# Design review: an antibody Fv against a Yinghuangia acyl carrier protein

The starting design is an antibody Fv that sits over the end of a helix and the following loop of an acyl carrier protein from Yinghuangia. All structures and binding effects described here are computed, and none has been measured.

Target: MNAPFGYEELSSLMKATAGIAADPLEMAANPESSFADFGLDSLGLMAIVAEIEHNYGTPLGPDAENRKSPREFVELVNSQLTSGV

Starting design: VH: EVQLQQSGPELVKPGASVKMSCKASGYTFTKFLMHWNKQSHGKSLEWIGYIQPQRGSTGYNHKFKGKATLTVDKSSSTAYMDVRTLTSEDSAVYYCGRTNRIGMDYWGQGTTLTVSS VL: DVLMTQTPLSLPVSLGDQASISCRSSQTVSGPFVPDLFEWYLQKPGQSPKLLIYKASNRASGVPDRFSGSGSGTDFTLKISRVEAEDLGVYYCFQYLKIPDTFGGGTKLEIK

Backbone model:
Amino acid sequence: MNAPFGYEELSSLMKATAGIAADPLEMAANPESSFADFGLDSLGLMAIVAEIEHNYGTPLGPDAENRKSPREFVELVNSQLTSGV
Amino acid sequence: EVQLQQSGPELVKPGASVKMSCKASGYTFTKFLMHWNKQSHGKSLEWIGYIQPQRGSTGYNHKFKGKATLTVDKSSSTAYMDVRTLTSEDSAVYYCGRTNRIGMDYWGQGTTLTVSS
Amino acid sequence: DVLMTQTPLSLPVSLGDQASISCRSSQTVSGPFVPDLFEWYLQKPGQSPKLLIYKASNRASGVPDRFSGSGSGTDFTLKISRVEAEDLGVYYCFQYLKIPDTFGGGTKLEIK
Repeated sequence: MNAPFGYEELSSLMKATAGIAADPLEMAANPESSFADFGLDSLGLMAIVAEIEHNYGTPLGPDAENRKSPREFVELVNSQLTSGV
Repeated sequence: EVQLQQSGPELVKPGASVKMSCKASGYTFTKFLMHWNKQSHGKSLEWIGYIQPQRGSTGYNHKFKGKATLTVDKSSSTAYMDVRTLTSEDSAVYYCGRTNRIGMDYWGQGTTLTVSS
Repeated sequence: DVLMTQTPLSLPVSLGDQASISCRSSQTVSGPFVPDLFEWYLQKPGQSPKLLIYKASNRASGVPDRFSGSGSGTDFTLKISRVEAEDLGVYYCFQYLKIPDTFGGGTKLEIK
């Protein structure tokens, strides 16, 4: 629960950028579900990546938009947010 | 030491285009977003957009879509802004600024663009 | 677009006075997962802007502790506890939660 980016944050971004209402508890309960199972396509995921980069002020590494599941995406984002200034 | 060195002043005619540069040194270019800001004489700062230097992806202020184009050259750690179809309203000082979680912590010295009829 | 309204537009002071500058955003600039994406910049005459405060209340490197930022959501304040000559210039607030990122109109801190 100490990660700076979790399913609540991801759910908020999916709603704000893609208009998708995805329950963060459902994502947590189904860790191998795909973004497509929640209605998010690859273009929508690219928009979420751009929003994270803009709001955190730092580029995410390559392949962020290639993660197919919310769990893989959350893990990738958190690993990259551990880079300090 | 972190430095953003912008290209020199430009005096151009209406209808032309200009491409200005912002060369970064002293840090890993691809680890920071690059923002561009405009300041007309005696006026507030106006945000133009940013570029993500690894992928080249951009976010633009809608007022500058079609007017400004942001690019980077990773091999020279240089950001570029191309401003097209110049009018007197484009006369301003243009600043680059890098950002991470701390905001725009380093700014270039500014490039003065004068569009003279 | 998020409108950033600064008050006052001009703030005449004597050296050593306390100064207070307000910025109000037309929408919240607090994200659900990120602290207030709100900054203060100072532009001294003839210079590029310099970052003073990030995430509403954190002083940037090298910024004296007489500068303090406070506020959240839509209402933000920059205070200078004792104004020095080097503090004169134009202060800008800035939000970057929502594209387009927007600056306030500026507050000029000047000698009476």

Binder residues carry H: or L: for the heavy or light chain, numbered sequentially along each, and unprefixed residues are the target's.

At the helix end, H:Y50, L:I99 and L:D101 surround H54, L:L37 meets N55, and L:V34 meets Y56. L:F33 lies against E9, L13 and Y56. H:Q52 hydrogen-bonds to E53, and H:R55 forms salt bridges with E53 and E65. H:L33 covers the loop from G57 to P59, while CDR-H3 bonds to the backbone of Y56 and G57 and reaches the target's C-terminus. Each variant is compared with the baseline, the best design so far.

## 1. L:I99M

L:I99M underperforms in silico. The isoleucine in CDR-L3 rests against H54, whereas the methionine variant cannot be placed reliably. A compact, branched side chain may support the histidine ring better than a long, flexible one.

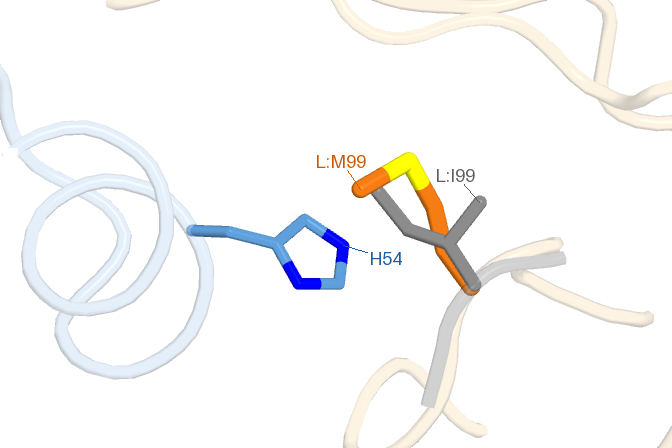
L:I99M beside H54, with the old side chain gray, the new one orange and target residues blue. These views use one predicted model apiece and draw its polar contacts as dashes; the text goes by what most predictions agree on, which may be fewer bonds.

## 2. H:F32L

By the model, H:F32L is less likely to bind. The CDR-H1 phenylalanine only grazes P59, yet leucine leaves the binding mode uncertain. So faint a contact explains little, though a flat ring may help shape the CDR.

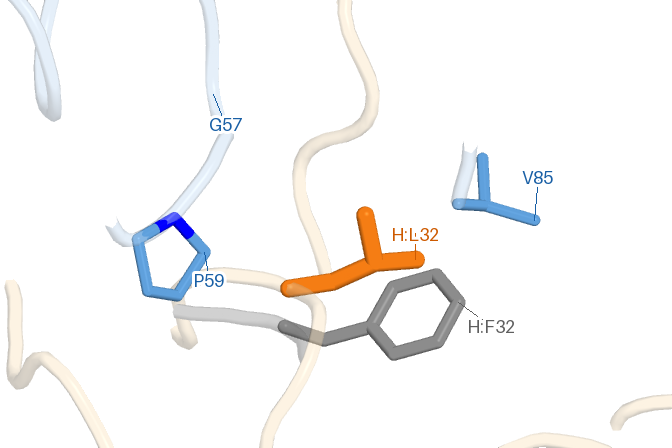
H:F32L with G57, P59 and V85.

## 3. H:R55I

H:R55I performs about as well as the baseline in silico. This CDR-H2 position trades its salt bridges with E53 and E65 for a nonpolar contact with P62, and H:Q54 gains contact with G61, including a hydrogen bond to its backbone. The new contacts may offset the lost charge pairs, but without an improvement arginine stays.

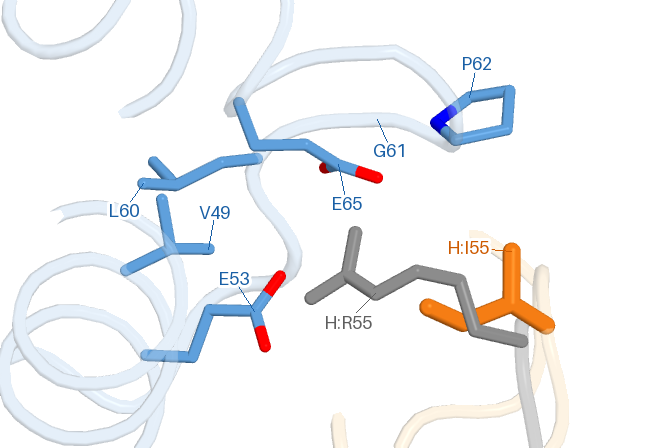
H:R55I with E53, G61, P62 and E65.

## 4. H:R55N + L:L37F + L:L97K

H:R55N + L:L37F + L:L97K is inferior by the score, and its orientation on the target is unresolved. It removes the arginine that pairs with E53 and E65, enlarges the leucine against N55, and puts a charge where L:L97 skims E51, H54 and N55. No single mutation can be blamed, particularly as variant 3 tolerates losing the arginine.

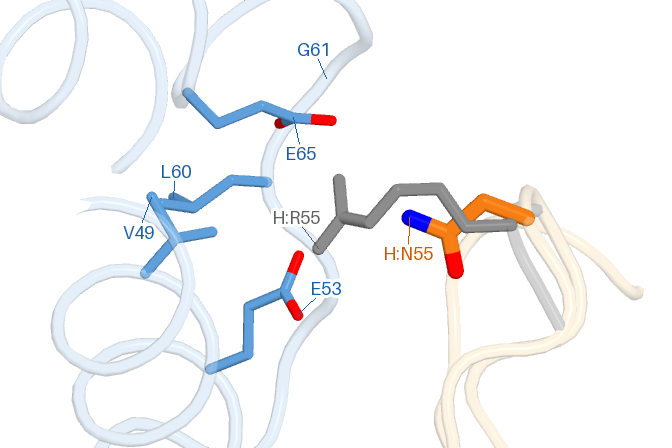
H:R55N, laid onto the baseline's pose, with E53, G61 and E65.

## 5. L:P32V

L:P32V leaves the modelled likelihood of binding about the same. The CDR-L1 proline has no consistent target contact, while valine reaches S12, and H:T99 also comes against G57. These additions bring no evident benefit, so proline remains.

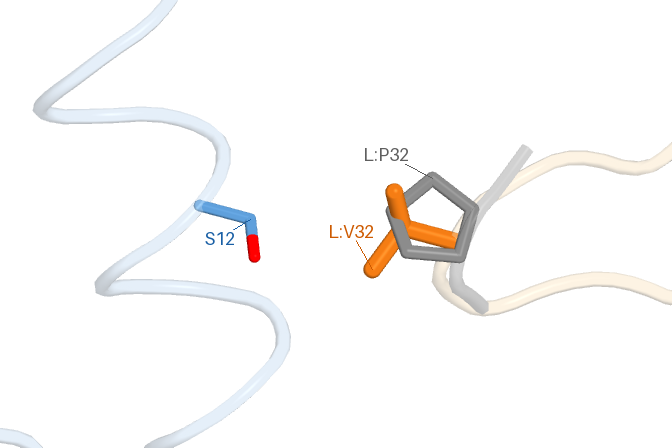
L:P32V beside S12.

## 6. H:N100F

In silico, H:N100F underperforms the baseline. The CDR-H3 asparagine shares a backbone-to-backbone hydrogen bond with G57, and with phenylalanine no dependable pose emerges. The backbone groups are still available, so the side chain probably influences how this loop sits.

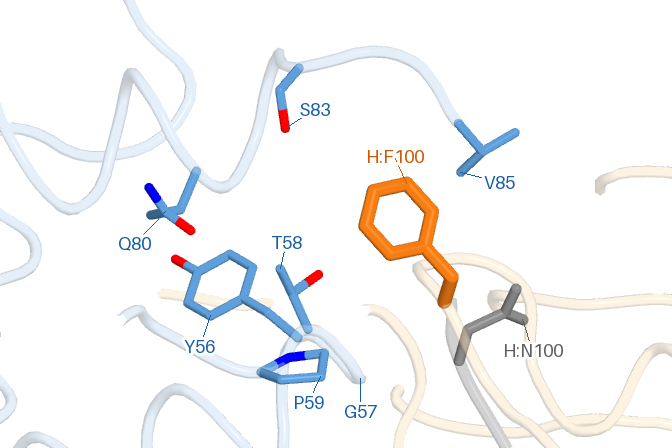
H:N100F with Y56, G57, T58 and P59.

## 7. L:Y96L

The score puts L:Y96L level with the baseline. Tyrosine and leucine both only brush H54 and N55 from CDR-L3, and elsewhere H:Q54 picks up P62. The aromatic ring appears to contribute little, but leucine offers no advantage and is not kept.

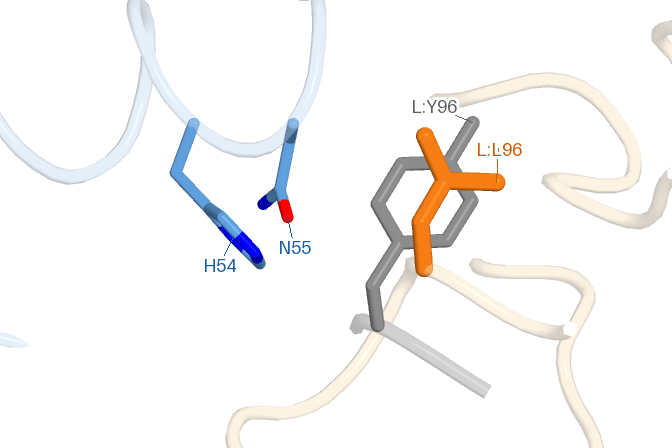
L:Y96L with H54 and N55.

## 8. H:L33W

H:L33W makes binding less likely, by the model. The CDR-H1 leucine lies across G57, T58 and P59, while the tryptophan variant has no well-defined placement. This close-fitting spot probably lacks room for an indole.

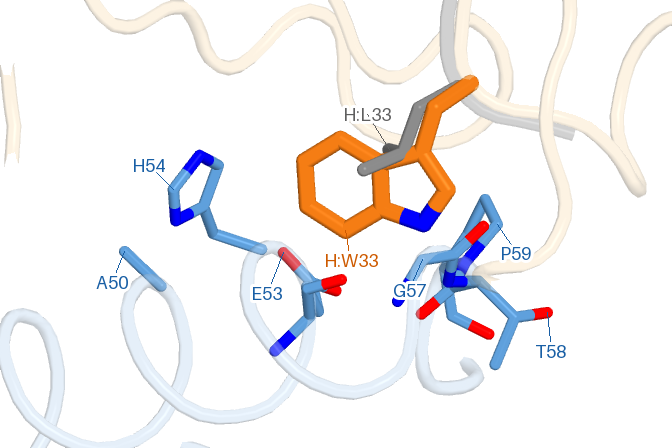
H:L33W, laid onto the baseline's pose, with H54, G57, T58 and P59.

## 9. H:Q52K

By the score, H:Q52K is inferior. The CDR-H2 glutamine hydrogen-bonds to E53 and lies against both it and P59. Lysine could in principle pair with the glutamate, but the modelled complex becomes uncertain, suggesting that the amide's length and geometry matter more than charge.

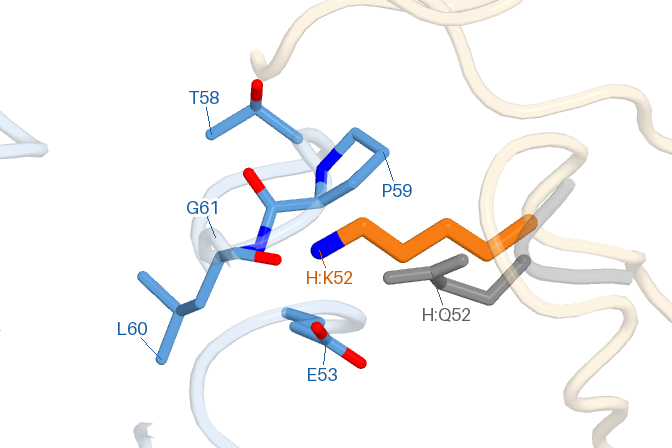
H:Q52K, laid onto the baseline's pose, with E53, T58 and P59.

## 10. H:P53N

H:P53N also underperforms in silico. The proline makes only marginal contact with P59, and asparagine yields no trustworthy pose. Proline restricts the backbone, so it may hold CDR-H2 in shape for its neighbours to reach E53.

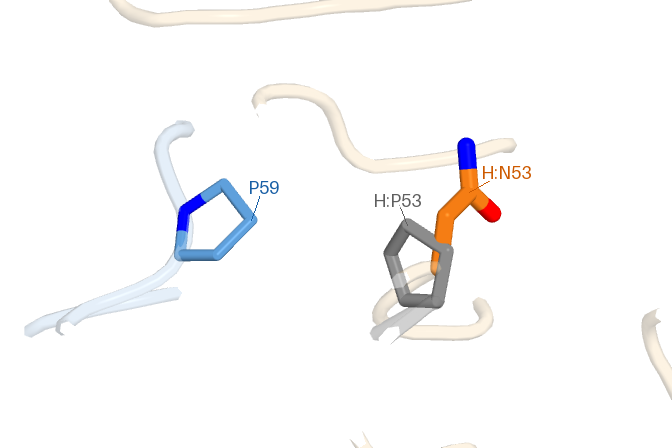
H:P53N, laid onto the baseline's pose, near P59.

## 11. H:F32H

H:F32H outperforms the starting design in silico and becomes the baseline. Histidine grazes P59 just as phenylalanine does. The changes lie elsewhere: H:T99 settles against G57 and L:D101 against H54, while H:N100 loses its backbone bond with G57. Histidine keeps the flat ring that leucine lacks and adds polarity, which may reseat nearby loops, but the direct contact does not explain the gain.

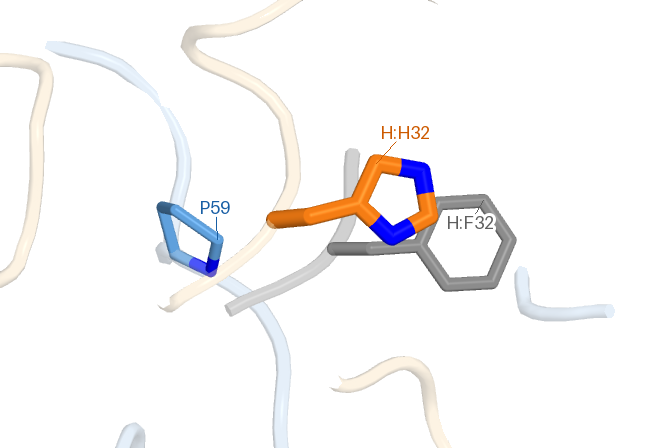
H:F32H near P59.

## 12. L:F33G

L:F33G is far less likely to bind, by the model. In the current baseline this CDR-L1 phenylalanine rests against E9, and with glycine the Fv finds no clear position. Removing the side chain probably costs a nonpolar anchor and loosens the loop.

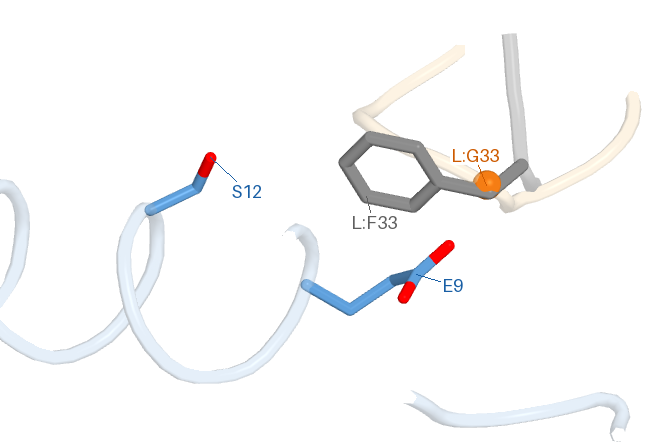
L:F33G with E9 and S12.

## 13. L:Y96R

L:Y96R is superior by the score and joins H:F32H in the baseline. Tyrosine by now lies against N55, whereas arginine hydrogen-bonds to that residue's backbone. Carbonyls at a helix's C-terminal end often lack partners and suit a long, positively charged donor. That could explain why arginine helps where leucine, on the earlier baseline, makes no difference.

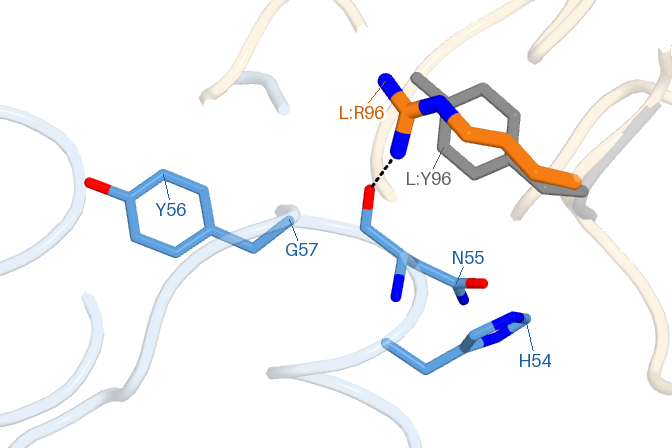
L:Y96R with H54, N55, Y56 and G57.

## 14. L:K98T

With L:K98T, the model finds binding about equally likely. Both lysine and threonine sit at the fringe of H54, so this CDR-L3 side chain seems to matter little. Lysine is retained.

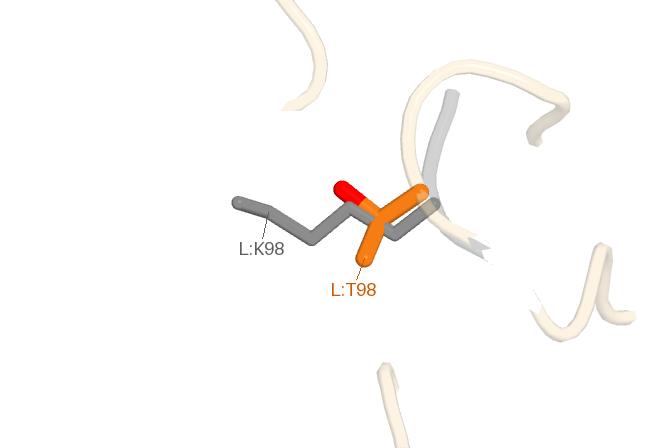
L:K98T, with no target residue close enough to be drawn.

## 15. H:N100T

H:N100T proves inferior by the score. Threonine, like asparagine in this baseline, only skims Y56, G57 and T58, and L:F33 gains a contact with N55. The contacts do not account for the decline. Since both a large and a small replacement fare worse, asparagine may support the conformation of CDR-H3.

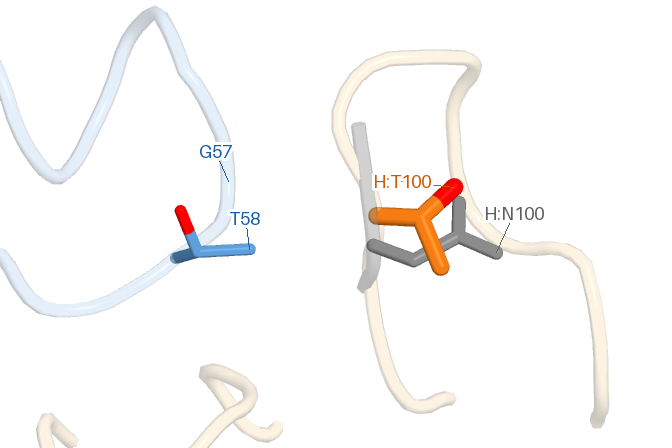
H:N100T with G57 and T58.

## 16. H:Q54E + H:M104Y + L:F33I

H:Q54E + H:M104Y + L:F33I outperforms the baseline in silico, and all three mutations are kept. In CDR-H2, H:Q54 contacts P59 and G61, while the glutamate contacts P62. Neither H:M104 nor its tyrosine replacement in CDR-H3 consistently meets the target.

In the baseline, L:F33 touches E9 and L13 and hydrogen-bonds to N2 through its backbone. Isoleucine gives up N2 but nestles among F5, E9, L13, I52, N55 and Y56, and neighbouring L:P32 reaches S12. A branched aliphatic group plausibly fills this largely nonpolar patch, which glycine cannot do. However, no variant isolates it, so the gain belongs to the set.

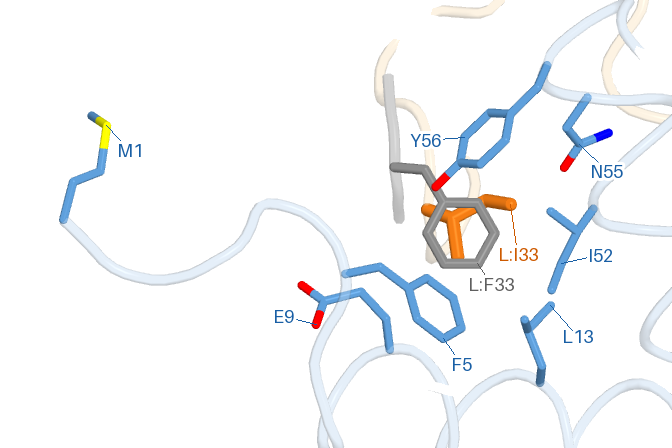
L:F33I with F5, E9, L13, I52, N55 and Y56.

## The resulting design

The best design carries H:F32H + H:Q54E + H:M104Y + L:F33I + L:Y96R. By the model it is far more likely to bind than the starting design, although its predicted interface is only moderately confident.

Final design: VH: EVQLQQSGPELVKPGASVKMSCKASGYTFTKHLMHWNKQSHGKSLEWIGYIQPERGSTGYNHKFKGKATLTVDKSSSTAYMDVRTLTSEDSAVYYCGRTNRIGYDYWGQGTTLTVSS VL: DVLMTQTPLSLPVSLGDQASISCRSSQTVSGPIVPDLFEWYLQKPGQSPKLLIYKASNRASGVPDRFSGSGSGTDFTLKISRVEAEDLGVYYCFQRLKIPDTFGGGTKLEIK

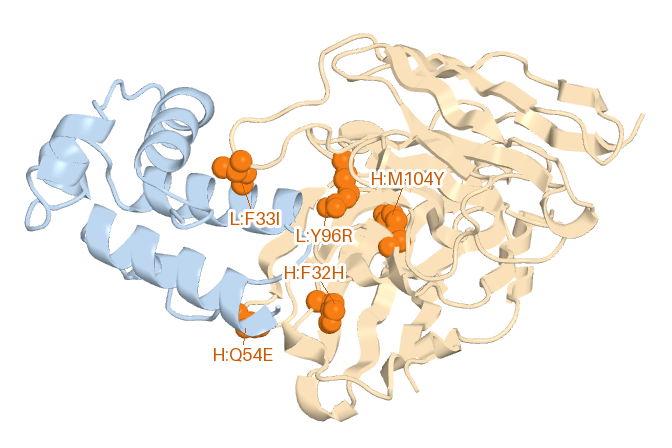
The whole final complex, with the target pale blue, the binder pale orange and side chains that differ from the start as orange spheres.

## What this target wants

The predictions favor a binder that wraps the helix end and loop from E53 to P59. Exposed backbone there takes hydrogen bonds, at N55 from arginine at L:96 and at G57 from H:T99 and the backbone of H:L33. H54 is held by H:Y50, a branched L:I99 and a hydrogen bond from L:D101. E53 suits the amide of H:Q52, with the salt bridge from H:R55 apparently replaceable. H:R101 extends the interface to L81.

The modelled nonpolar contacts call for fit more than bulk: leucine at H:33 over G57 to P59, and a substantial hydrophobic side chain at L:33, isoleucine in the best design, against F5, L13, I52 and Y56. Light contact does not make a position free to change, as the predictions prefer histidine at H:32, proline at H:53 and asparagine at H:100, whereas L:32 and L:98 tolerate the substitutions tried. They argue against tryptophan at H:33, lysine at H:52, methionine at L:99 and, most strongly, glycine at L:33.